# Side-chain replacements in a nanobody against a DUF4440 protein

The nanobody covers a surface of a DUF4440 domain-containing protein from Bacteroidota where helices and strands present aromatic and aliphatic side chains, bordered by polar and charged loops.

Target sequence: METEIFNLEKKYWQGMEDHQYETVKNLTHFPCIIAGRNGVQSVDEPSFKKMFESGEGDKIKVLGYLDFISQQPTQETAVTAYIIELLDTKENKSVKCACTSTWIKENDRWLCMLHTETELSSKK

Starting nanobody: QLQLVESGGGLVQAGGSMRLSCAASGTIGWMAMGWHRQAPGKQRELVAKIFGTSTDYDDSVKGRFTISRDNTKNTVYLQMNSLKVEDTAVYYCAAEGEFPYSPTYWGQGTQVTVSS

The predicted pose of the binder on its target:
Amino acid sequence: METEIFNLEKKYWQGMEDHQYETVKNLTHFPCIIAGRNGVQSVDEPSFKKMFESGEGDKIKVLGYLDFISQQPTQETAVTAYIIELLDTKENKSVKCACTSTWIKENDRWLCMLHTETELSSKK
Amino acid sequence: QLQLVESGGGLVQAGGSMRLSCAASGTIGWMAMGWHRQAPGKQRELVAKIFGTSTDYDDSVKGRFTISRDNTKNTVYLQMNSLKVEDTAVYYCAAEGEFPYSPTYWGQGTQVTVSS
């Protein structure tokens, strides 16, 4: 169940929490496709850097991961799905997101090329 | 630390027009931007949202309000036409990051008052 790719997912999120741009950039394929509650977009490296810089000072914290699933169809391709629980420090409440990622290995490095997030409702 | 500052509010007669602006302290091109409003005694409600080229509007303002943005100026606009007394509210600019999850950023609000 736990895999190299799960450790990379955790490293990516920890880099986001700690605002460590180089850590996150080095795990990202460009362009990176993202999809979430507001739609989809393809993000190149200059735009990603600006996006990351805009989030400096944000106070989200990772509380944990649930239900991790992965597949590795080839030695250079992996897909993941999991639930992450985050603390939204501005609203002082936790949120859960169902996430997927697609990873590709280039030059012996795993890079995330697609990420999706779906916020799970706190109401039923 | 994105900061949002609204401007352009004020008093307007019913049937009139007004344009609100929201200046951001950083790049907004990758963010979902929106306008919300809160009338006295009511909950804050979404009025309009823009993400990329996609827009969405509350039914009560469709055909009268237009959201737009200028990413080179980091500014979002709300053009409000055919204003009604019911449009009276404090209007708030909002920004939401998409990946990774981020909190919503809010401006301080600008008052719009529509008189009959």
């Amino acid at each position: 169940m736990e895999t190299e790719i799960f450790n990379l997912e955790k490293k990516y999120w920890q880099g986001m929490e700690d605002h460590q741009y180089e850590t996150v950039k080095n795990l990202t394929h460009f362009p990176c496709i993202i999809a979430g509650r507001n739609g989809v977009q393809s993000v190149d490296e200059p735009s990603f850097k600006k996006m990351f810089e805009s989030g400096e000072g944000d106070k989200i914290k990772v509380l944990g991961y649930l239900d991790f699933i992965s597949q590795q169809p080839t030695q250079e391709t992996a897909v993941t799905a999991y639930i992450i629980e985050l603390l939204d420090t501005k609203e002082n409440k936790s949120v859960k997101c169902a996430c997927t990622s697609t990873w590709i290995k280039e030059n012996d490095r795993w890079l995330c090329m697609l990420h999706t997030e779906t916020e799970l409702s706190s109401k039923k | 630390q994105l900061q949002l500052v609204e401007s352009g509010g004020g008093l307007v007669q019913a049937g009139g027009s007004m344009r609100l602006s929201c200046a951001a302290s950083g790049t907004i091109g990758w963010m979902a931007m929106g306008w919300h409003r809160q009338a006295p005694g009511k909950q804050r409600e979404l009025v309009a949202k823009i993400f990329g080229t996609s827009t969405d509007y509350d039914d009560s303002v469709k055909g009268r309000f237009t959201i737009s943005r200028d990413n080179t100026k980091n500014t979002v606009y709300l053009q409000m036409n055919s204003l009604k007394v019911e449009d009276t509210a404090v209007y708030y600019c909002a920004a939401e990051g998409e990946f990774p999850y981020s909190p919503t950023y809010w401006g301080q609000g600008t008052q719009v008052t529509v008189s009959s």

However plausible they seem, all structures and binding effects here are computed, not measured. Residues are numbered sequentially along each chain, without an antibody numbering scheme.

Each candidate is built on the baseline, the best design so far, and its replacements carry forward only if it outranks that baseline. Replacements arrive together, so each outcome belongs to the whole set.

## S102Y + P103I

Q: What follows from placing two bulkier residues side by side in CDR3?

A: S102Y + P103I is predicted to be deleterious. In the baseline, S102 only grazes target R37 and D58, while P103 rests against target I60, D88 and K90. The candidate has no reliable pose, so its contacts are unknown. Losing proline's backbone constraint, or crowding the loop with tyrosine, may disturb the fit.

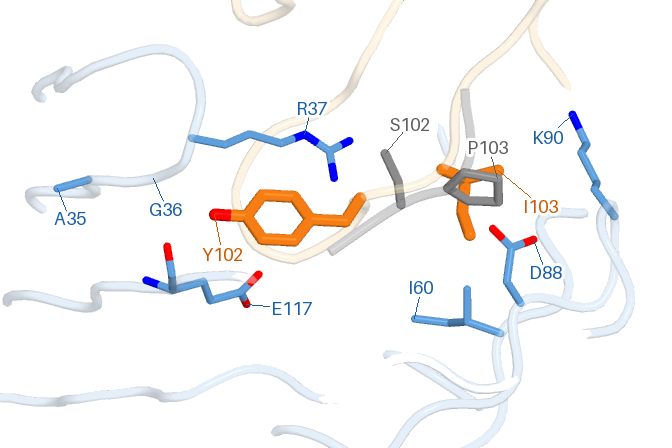
S102Y + P103I laid onto the baseline pose near target R37, I60, D88 and K90, with old side chains gray, new ones orange and target residues blue. These views use one predicted model apiece and draw its polar contacts as dashes; some don't hold up in repeat predictions, and the text doesn't count them.

## W30G + E98P + Y101F

Q: How does the design fare with glycine in CDR1 and two less polar residues in CDR3?

A: Predicted affinity decreases with W30G + E98P + Y101F. Baseline W30 touches target M51, E98 hydrogen-bonds to the target backbone from G36 to N38, and Y101 lies against target R37, L86 and V95. The candidate cannot be placed with confidence, but glycine offers no side chain for packing, and proline cannot reproduce a carboxylate's hydrogen bonds.

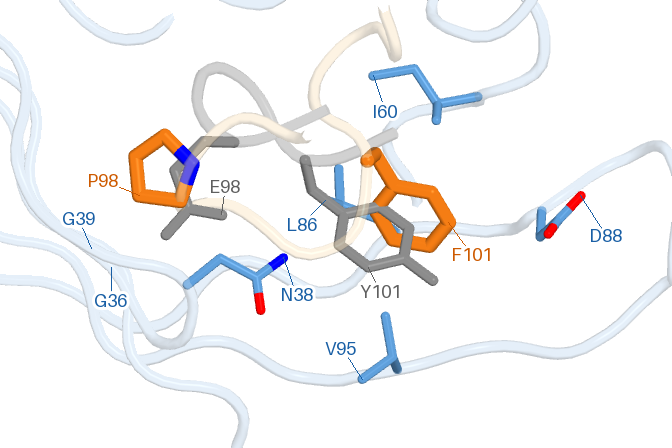
Y101F and E98P with target G36, N38, L86, D88 and V95.

## G29D + W30F

Q: What happens when CDR1 gains an acid and a smaller aromatic ring?

A: G29D + W30F outperforms the start in silico and becomes the baseline. G29 has no lasting contact, whereas D29 forms a salt bridge with target K50. F30 keeps tryptophan's contact with target M51 and adds Q41 and S47, while binder Y101 gains packing against target D88. Charge pairing and a better-fitting ring may both contribute.

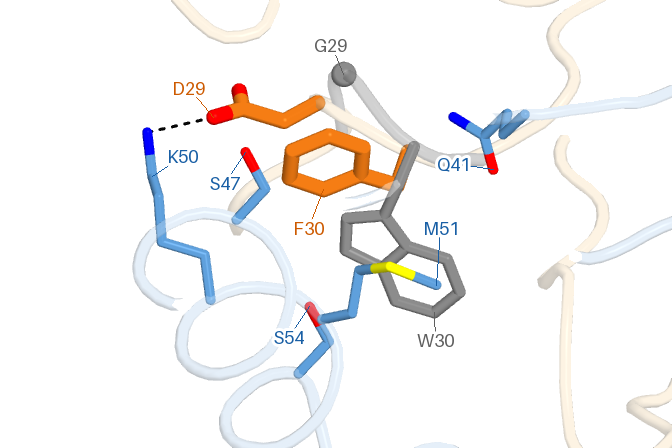
G29D + W30F with target Q41, S47, K50 and M51.

## F51N + F99Q

Q: What is the effect of exchanging phenylalanines in CDR2 and CDR3 for amides?

A: F51N + F99Q is a poorer predicted binder. F51 lies along target N38 to Q41, and F99 meets target I34, H115 and E117. No dependable pose emerges for the candidate. Polar amides probably substitute poorly for broad rings, since they cover less surface and cost more to remove from water.

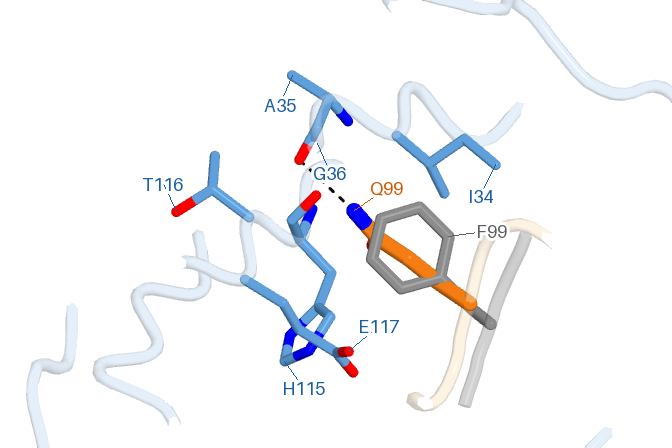
F99Q with target I34, H115 and E117.

## F51L + E98K

Q: How does leucine in CDR2 combine with a charge reversal in CDR3?

A: F51L + E98K underperforms in silico. Leucine removes the flat ring that covers target N38 to Q41. In this baseline E98 only brushes the target around G36 and N38, but lysine would bring positive charge near target R37. Either could hurt, though the candidate's placement is too uncertain to tell.

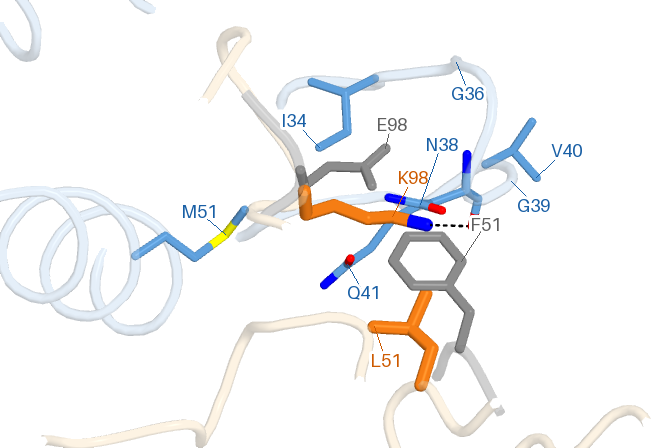
F51L + E98K with target I34, G36 and N38 to Q41.

## Y101R + S102I

Q: What do a cation and a branched hydrophobe do in the middle of CDR3?

A: Predicted affinity decreases sharply with Y101R + S102I. Y101 sits against target L86, D88 and V95, hydrogen-bonds to D88, and bonds through its backbone to target E117. The S102 backbone bonds to target R37. Without a trustworthy new pose, one can only infer that arginine poorly replaces a ring on this largely nonpolar patch, or that isoleucine distorts the loop.

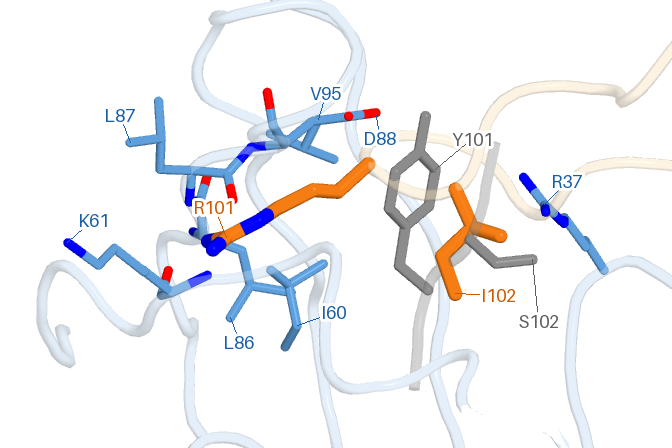
Y101R + S102I laid onto the baseline pose near target R37, L86, D88 and V95.

## F51L + P100L + Y101G

Q: What if three ring-bearing residues in CDR2 and CDR3 become leucine or glycine?

A: F51L + P100L + Y101G is predicted to be strongly deleterious. Besides altering F51, it removes the proline resting on target W13 and M16 and the tyrosine covering target L86, D88 and V95. The new contacts are unresolved, but lost packing and a floppier CDR3 are likely costs.

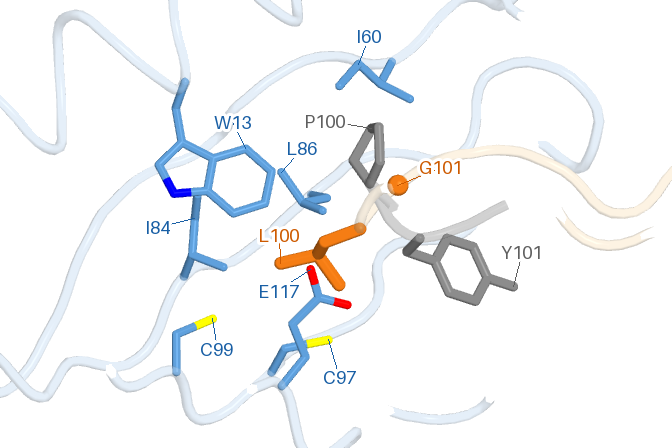
P100L and Y101G with target W13, I60, L86 and E117.

## F51T + F99T + Y105L

Q: How does the interface respond to smaller side chains at three aromatic positions?

A: F51T + F99T + Y105L is a far poorer predicted binder. Threonine is probably too short to match F51 along target N38 to Q41, or F99 against target I34 and H115. Leucine also lacks the hydroxyl of CDR3's Y105, which hydrogen-bonds to target E56. No credible pose is available to separate these effects.

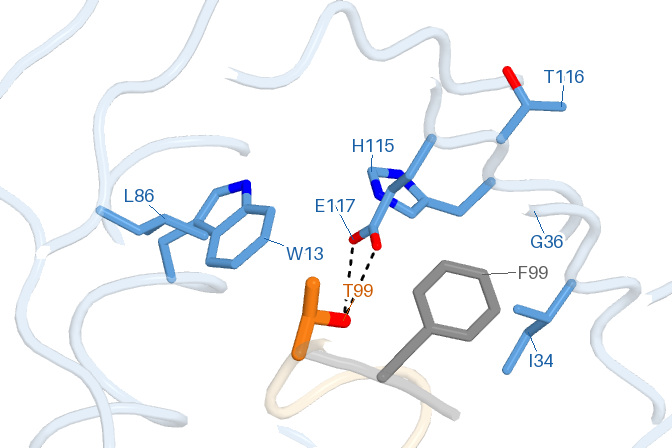
F99T with target W13, I34, H115 and E117.

## F51W + P103A

Q: What comes of a larger ring in CDR2 and alanine in CDR3?

A: F51W + P103A underperforms the baseline in silico. W51 gains a hydrogen bond to the target N38 backbone but packs only against that residue, giving up G39, V40 and Q41. A103 touches target K59 instead of K90, and binder Y101 loses its hydrogen bond to target D88. The new bond apparently does not repay these losses.

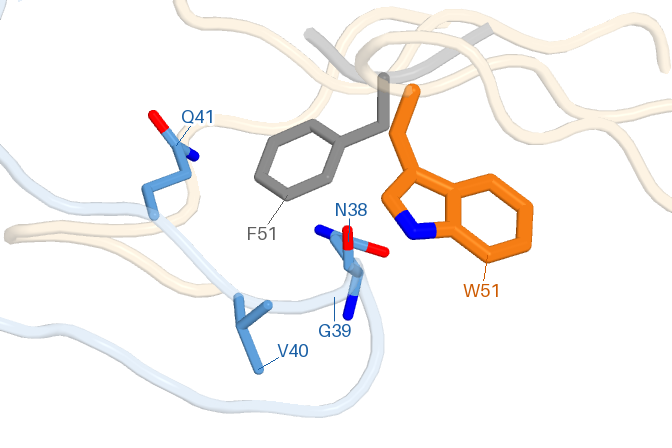
F51W with target N38, G39, V40 and Q41.

## D29N + F30T

Q: How do two neutral, polar residues serve in CDR1?

A: With D29N + F30T, predicted affinity decreases. Asparagine resembles aspartate in shape but lacks the charge for a salt bridge with target K50. Threonine offers less nonpolar surface than F30 presents to target Q41, S47 and M51. Both explanations are tentative, as the candidate has no well-defined pose.

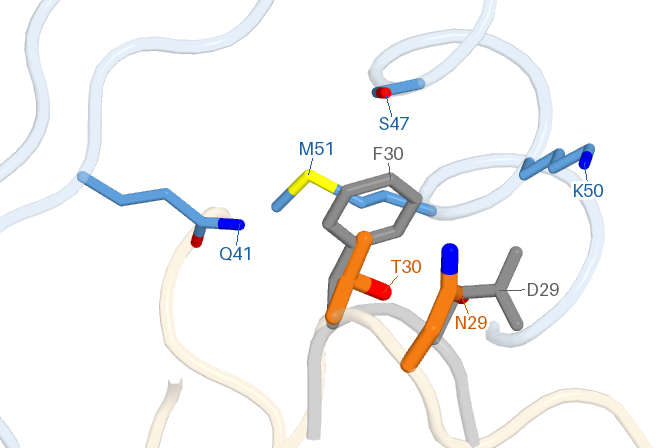
D29N + F30T with target Q41, S47, K50 and M51.

## T27S + F30L

Q: What happens when CDR1 sheds a methyl group and trades a ring for leucine?

A: T27S + F30L is predicted to be beneficial, and both replacements carry forward. Where T27 only skims target K50 and S54, S27 packs against K50 and makes a backbone hydrogen bond to S54. L30 retains target S47 and M51 and packs against V43 in place of Q41. Binder N71 gains a backbone bond to target K50, and F99 reaches target W13. The smaller side chains may let CDR1 settle closer to the helix.

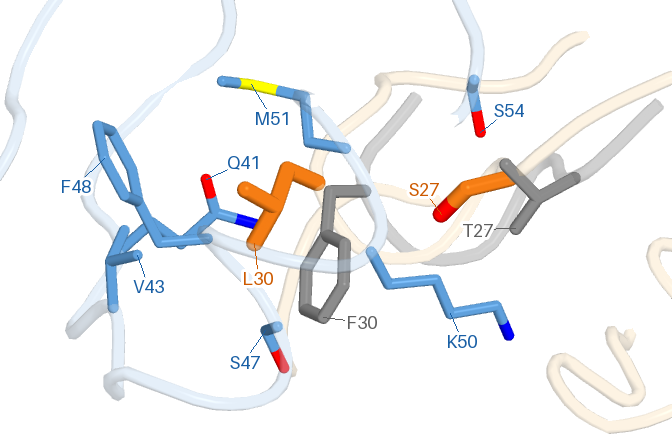
T27S + F30L with target V43, S47, K50, M51 and S54.

## G26E + Y105W

Q: What results from glutamate in CDR1 and tryptophan at the end of CDR3?

A: G26E + Y105W is a poorer predicted binder. E26 firms up a marginal contact with target S54. W105 leans on target K59 and K90 but forfeits tyrosine's hydrogen bond to target E56, and binder N71 loses its bond to target K50. The added packing seems not to offset the lost polar contacts.

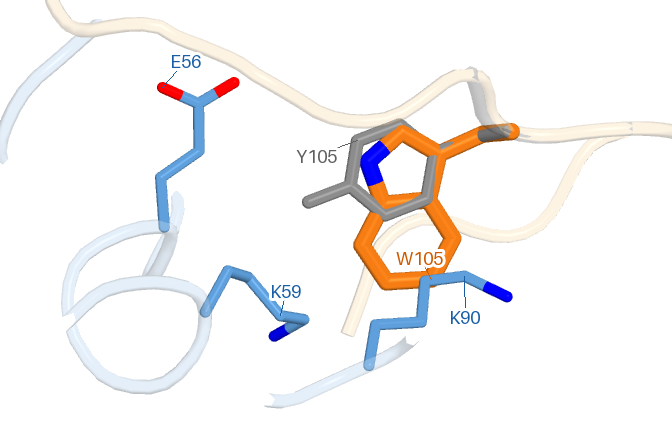
Y105W with target E56, K59 and K90.

## F99T + S102G

Q: How does shortening two CDR3 side chains affect the design?

A: F99T + S102G underperforms by a wide margin in silico. Baseline F99 nestles among target Y12, W13, I34, H115 and E117, whereas S102 has no persistent contact. The candidate's pose is uncertain. Losing the ring is the likelier cause, although glycine could also loosen the loop.

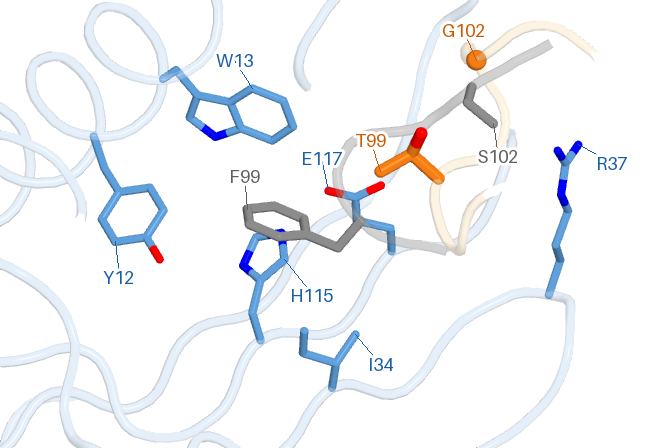
F99T + S102G with target Y12, W13, I34, R37 and H115.

## G97R + P100Y

Q: What if glycine and proline in CDR3 give way to large side chains?

A: Predicted affinity increases with G97R + P100Y, which becomes the baseline. Unlike glycine, R97 engages the target, lying against M51 and forming a salt bridge with D58. Y100 keeps proline's contacts with target W13 and M16, adds Y12 and H115, and hydrogen-bonds to H115. Both seem to fill previously unused space.

Nearby, binder F99 trades target W13 for F48 and M51, D29 shifts its packing from target K50 to S47, and binder N71 loses its bond to K50.

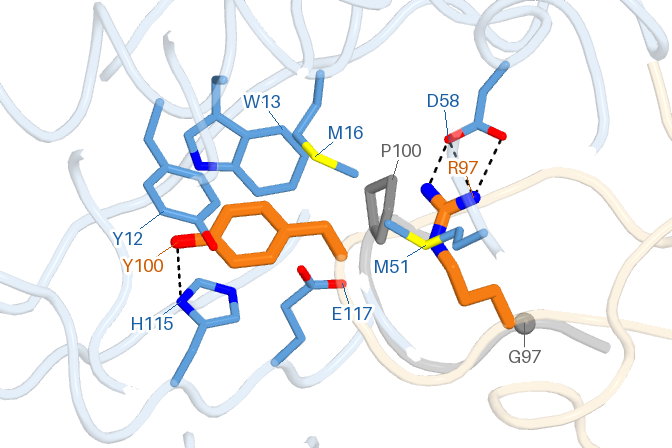
G97R + P100Y with target Y12, W13, M16, M51, D58 and H115.

## E96D + E98D + Y100R

Q: How does CDR3 fare with two shorter acids and another arginine?

A: E96D + E98D + Y100R is a better predicted binder, and all three replacements are kept. R100 preserves tyrosine's packing partners and exchanges the hydrogen bond to target H115 for one to Y82 and a salt bridge with E9. Arginine plausibly suits this site because it can lie along aromatic rings while reaching an acid.

Both aspartates still hydrogen-bond to target N38. However, D96 loses the salt bridge with target R37, D98 bonds to the target backbone at N38 rather than G36 and R37, and D29 loses contacts with target Q41 and S47. Whether the shorter acids help or are merely tolerated remains open.

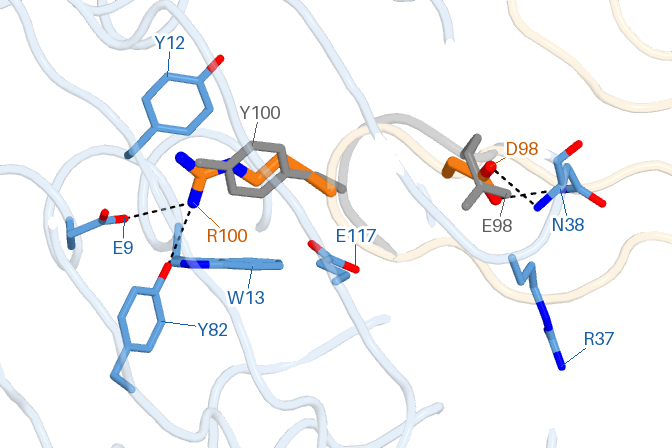
Y100R and E98D with target E9, Y12, W13, N38 and Y82.

## L30F + R97W

Q: What do aromatic replacements in both CDR1 and CDR3 bring?

A: L30F + R97W is predicted to be highly deleterious. F30 touches only target M51, losing leucine's packing against V43 and S47 and its backbone bond to Q41. W97 meets target M51 and S54 but cannot form the salt bridge with D58, and binder P103 and Y105 lose D58 too. Since F30 appears in an earlier favorable candidate, context probably matters: here two rings may compete for room around target M51.

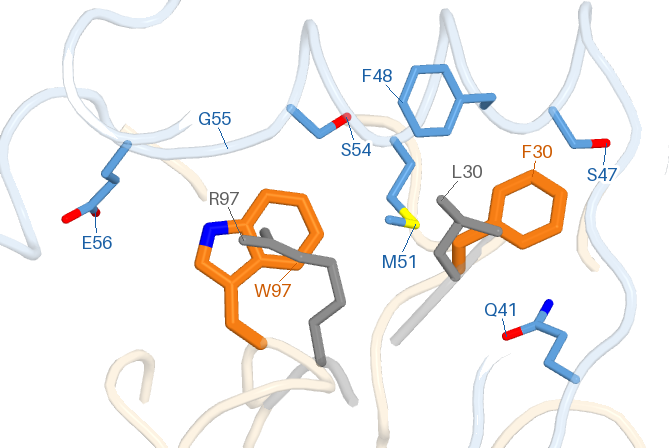
L30F + R97W with target Q41, S47, M51 and S54.

## The resulting design

The best design is the one reached with E96D + E98D + Y100R. Relative to the start, it carries T27S + G29D + W30L + E96D + G97R + E98D + P100R. It is a far better predicted binder, with an interface modelled at moderate confidence.

Final sequence: QLQLVESGGGLVQAGGSMRLSCAASGSIDLMAMGWHRQAPGKQRELVAKIFGTSTDYDDSVKGRFTISRDNTKNTVYLQMNSLKVEDTAVYYCAADRDFRYSPTYWGQGTQVTVSS

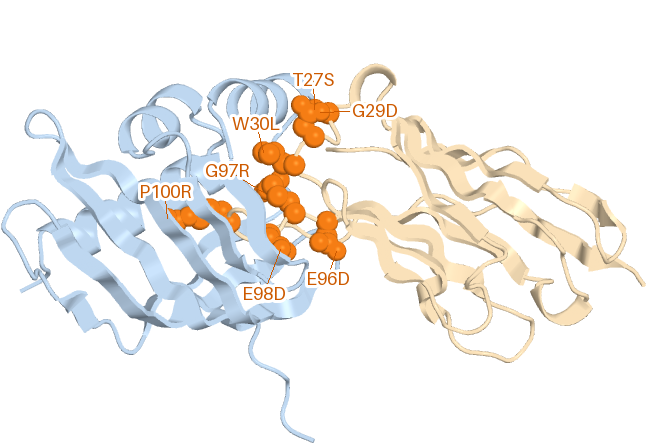
The final complex, with the target pale blue, the binder pale orange and side chains that differ from the start shown as orange spheres.

## What this target wants from a binder

The predictions favor an interface carried mainly by CDR3. They retain phenylalanine at binder position 99, against target Y12, I34, F48 and M51, and tyrosine at 101, covering target L86 and V95 while bonding to D88. Around these rings they favor arginines at 97 and 100, paired with target D58 and E9, and acids at 96 and 98 that hydrogen-bond to target N38. Binder P103 and Y105 support the contact with target D58.

In CDR1, the favored pattern is a small residue at 27, an acid at 29 facing target K50, and a medium-sized hydrophobe at 30 against target V43 and M51. In CDR2, it is phenylalanine at 51.

The predictions argue against replacing binder F51, F99 or Y101, reducing position 30 to glycine or threonine, and trading salt bridges or hydrogen bonds for bulk. Each preference is inferred from combined replacements, so the contribution of any single residue remains uncertain.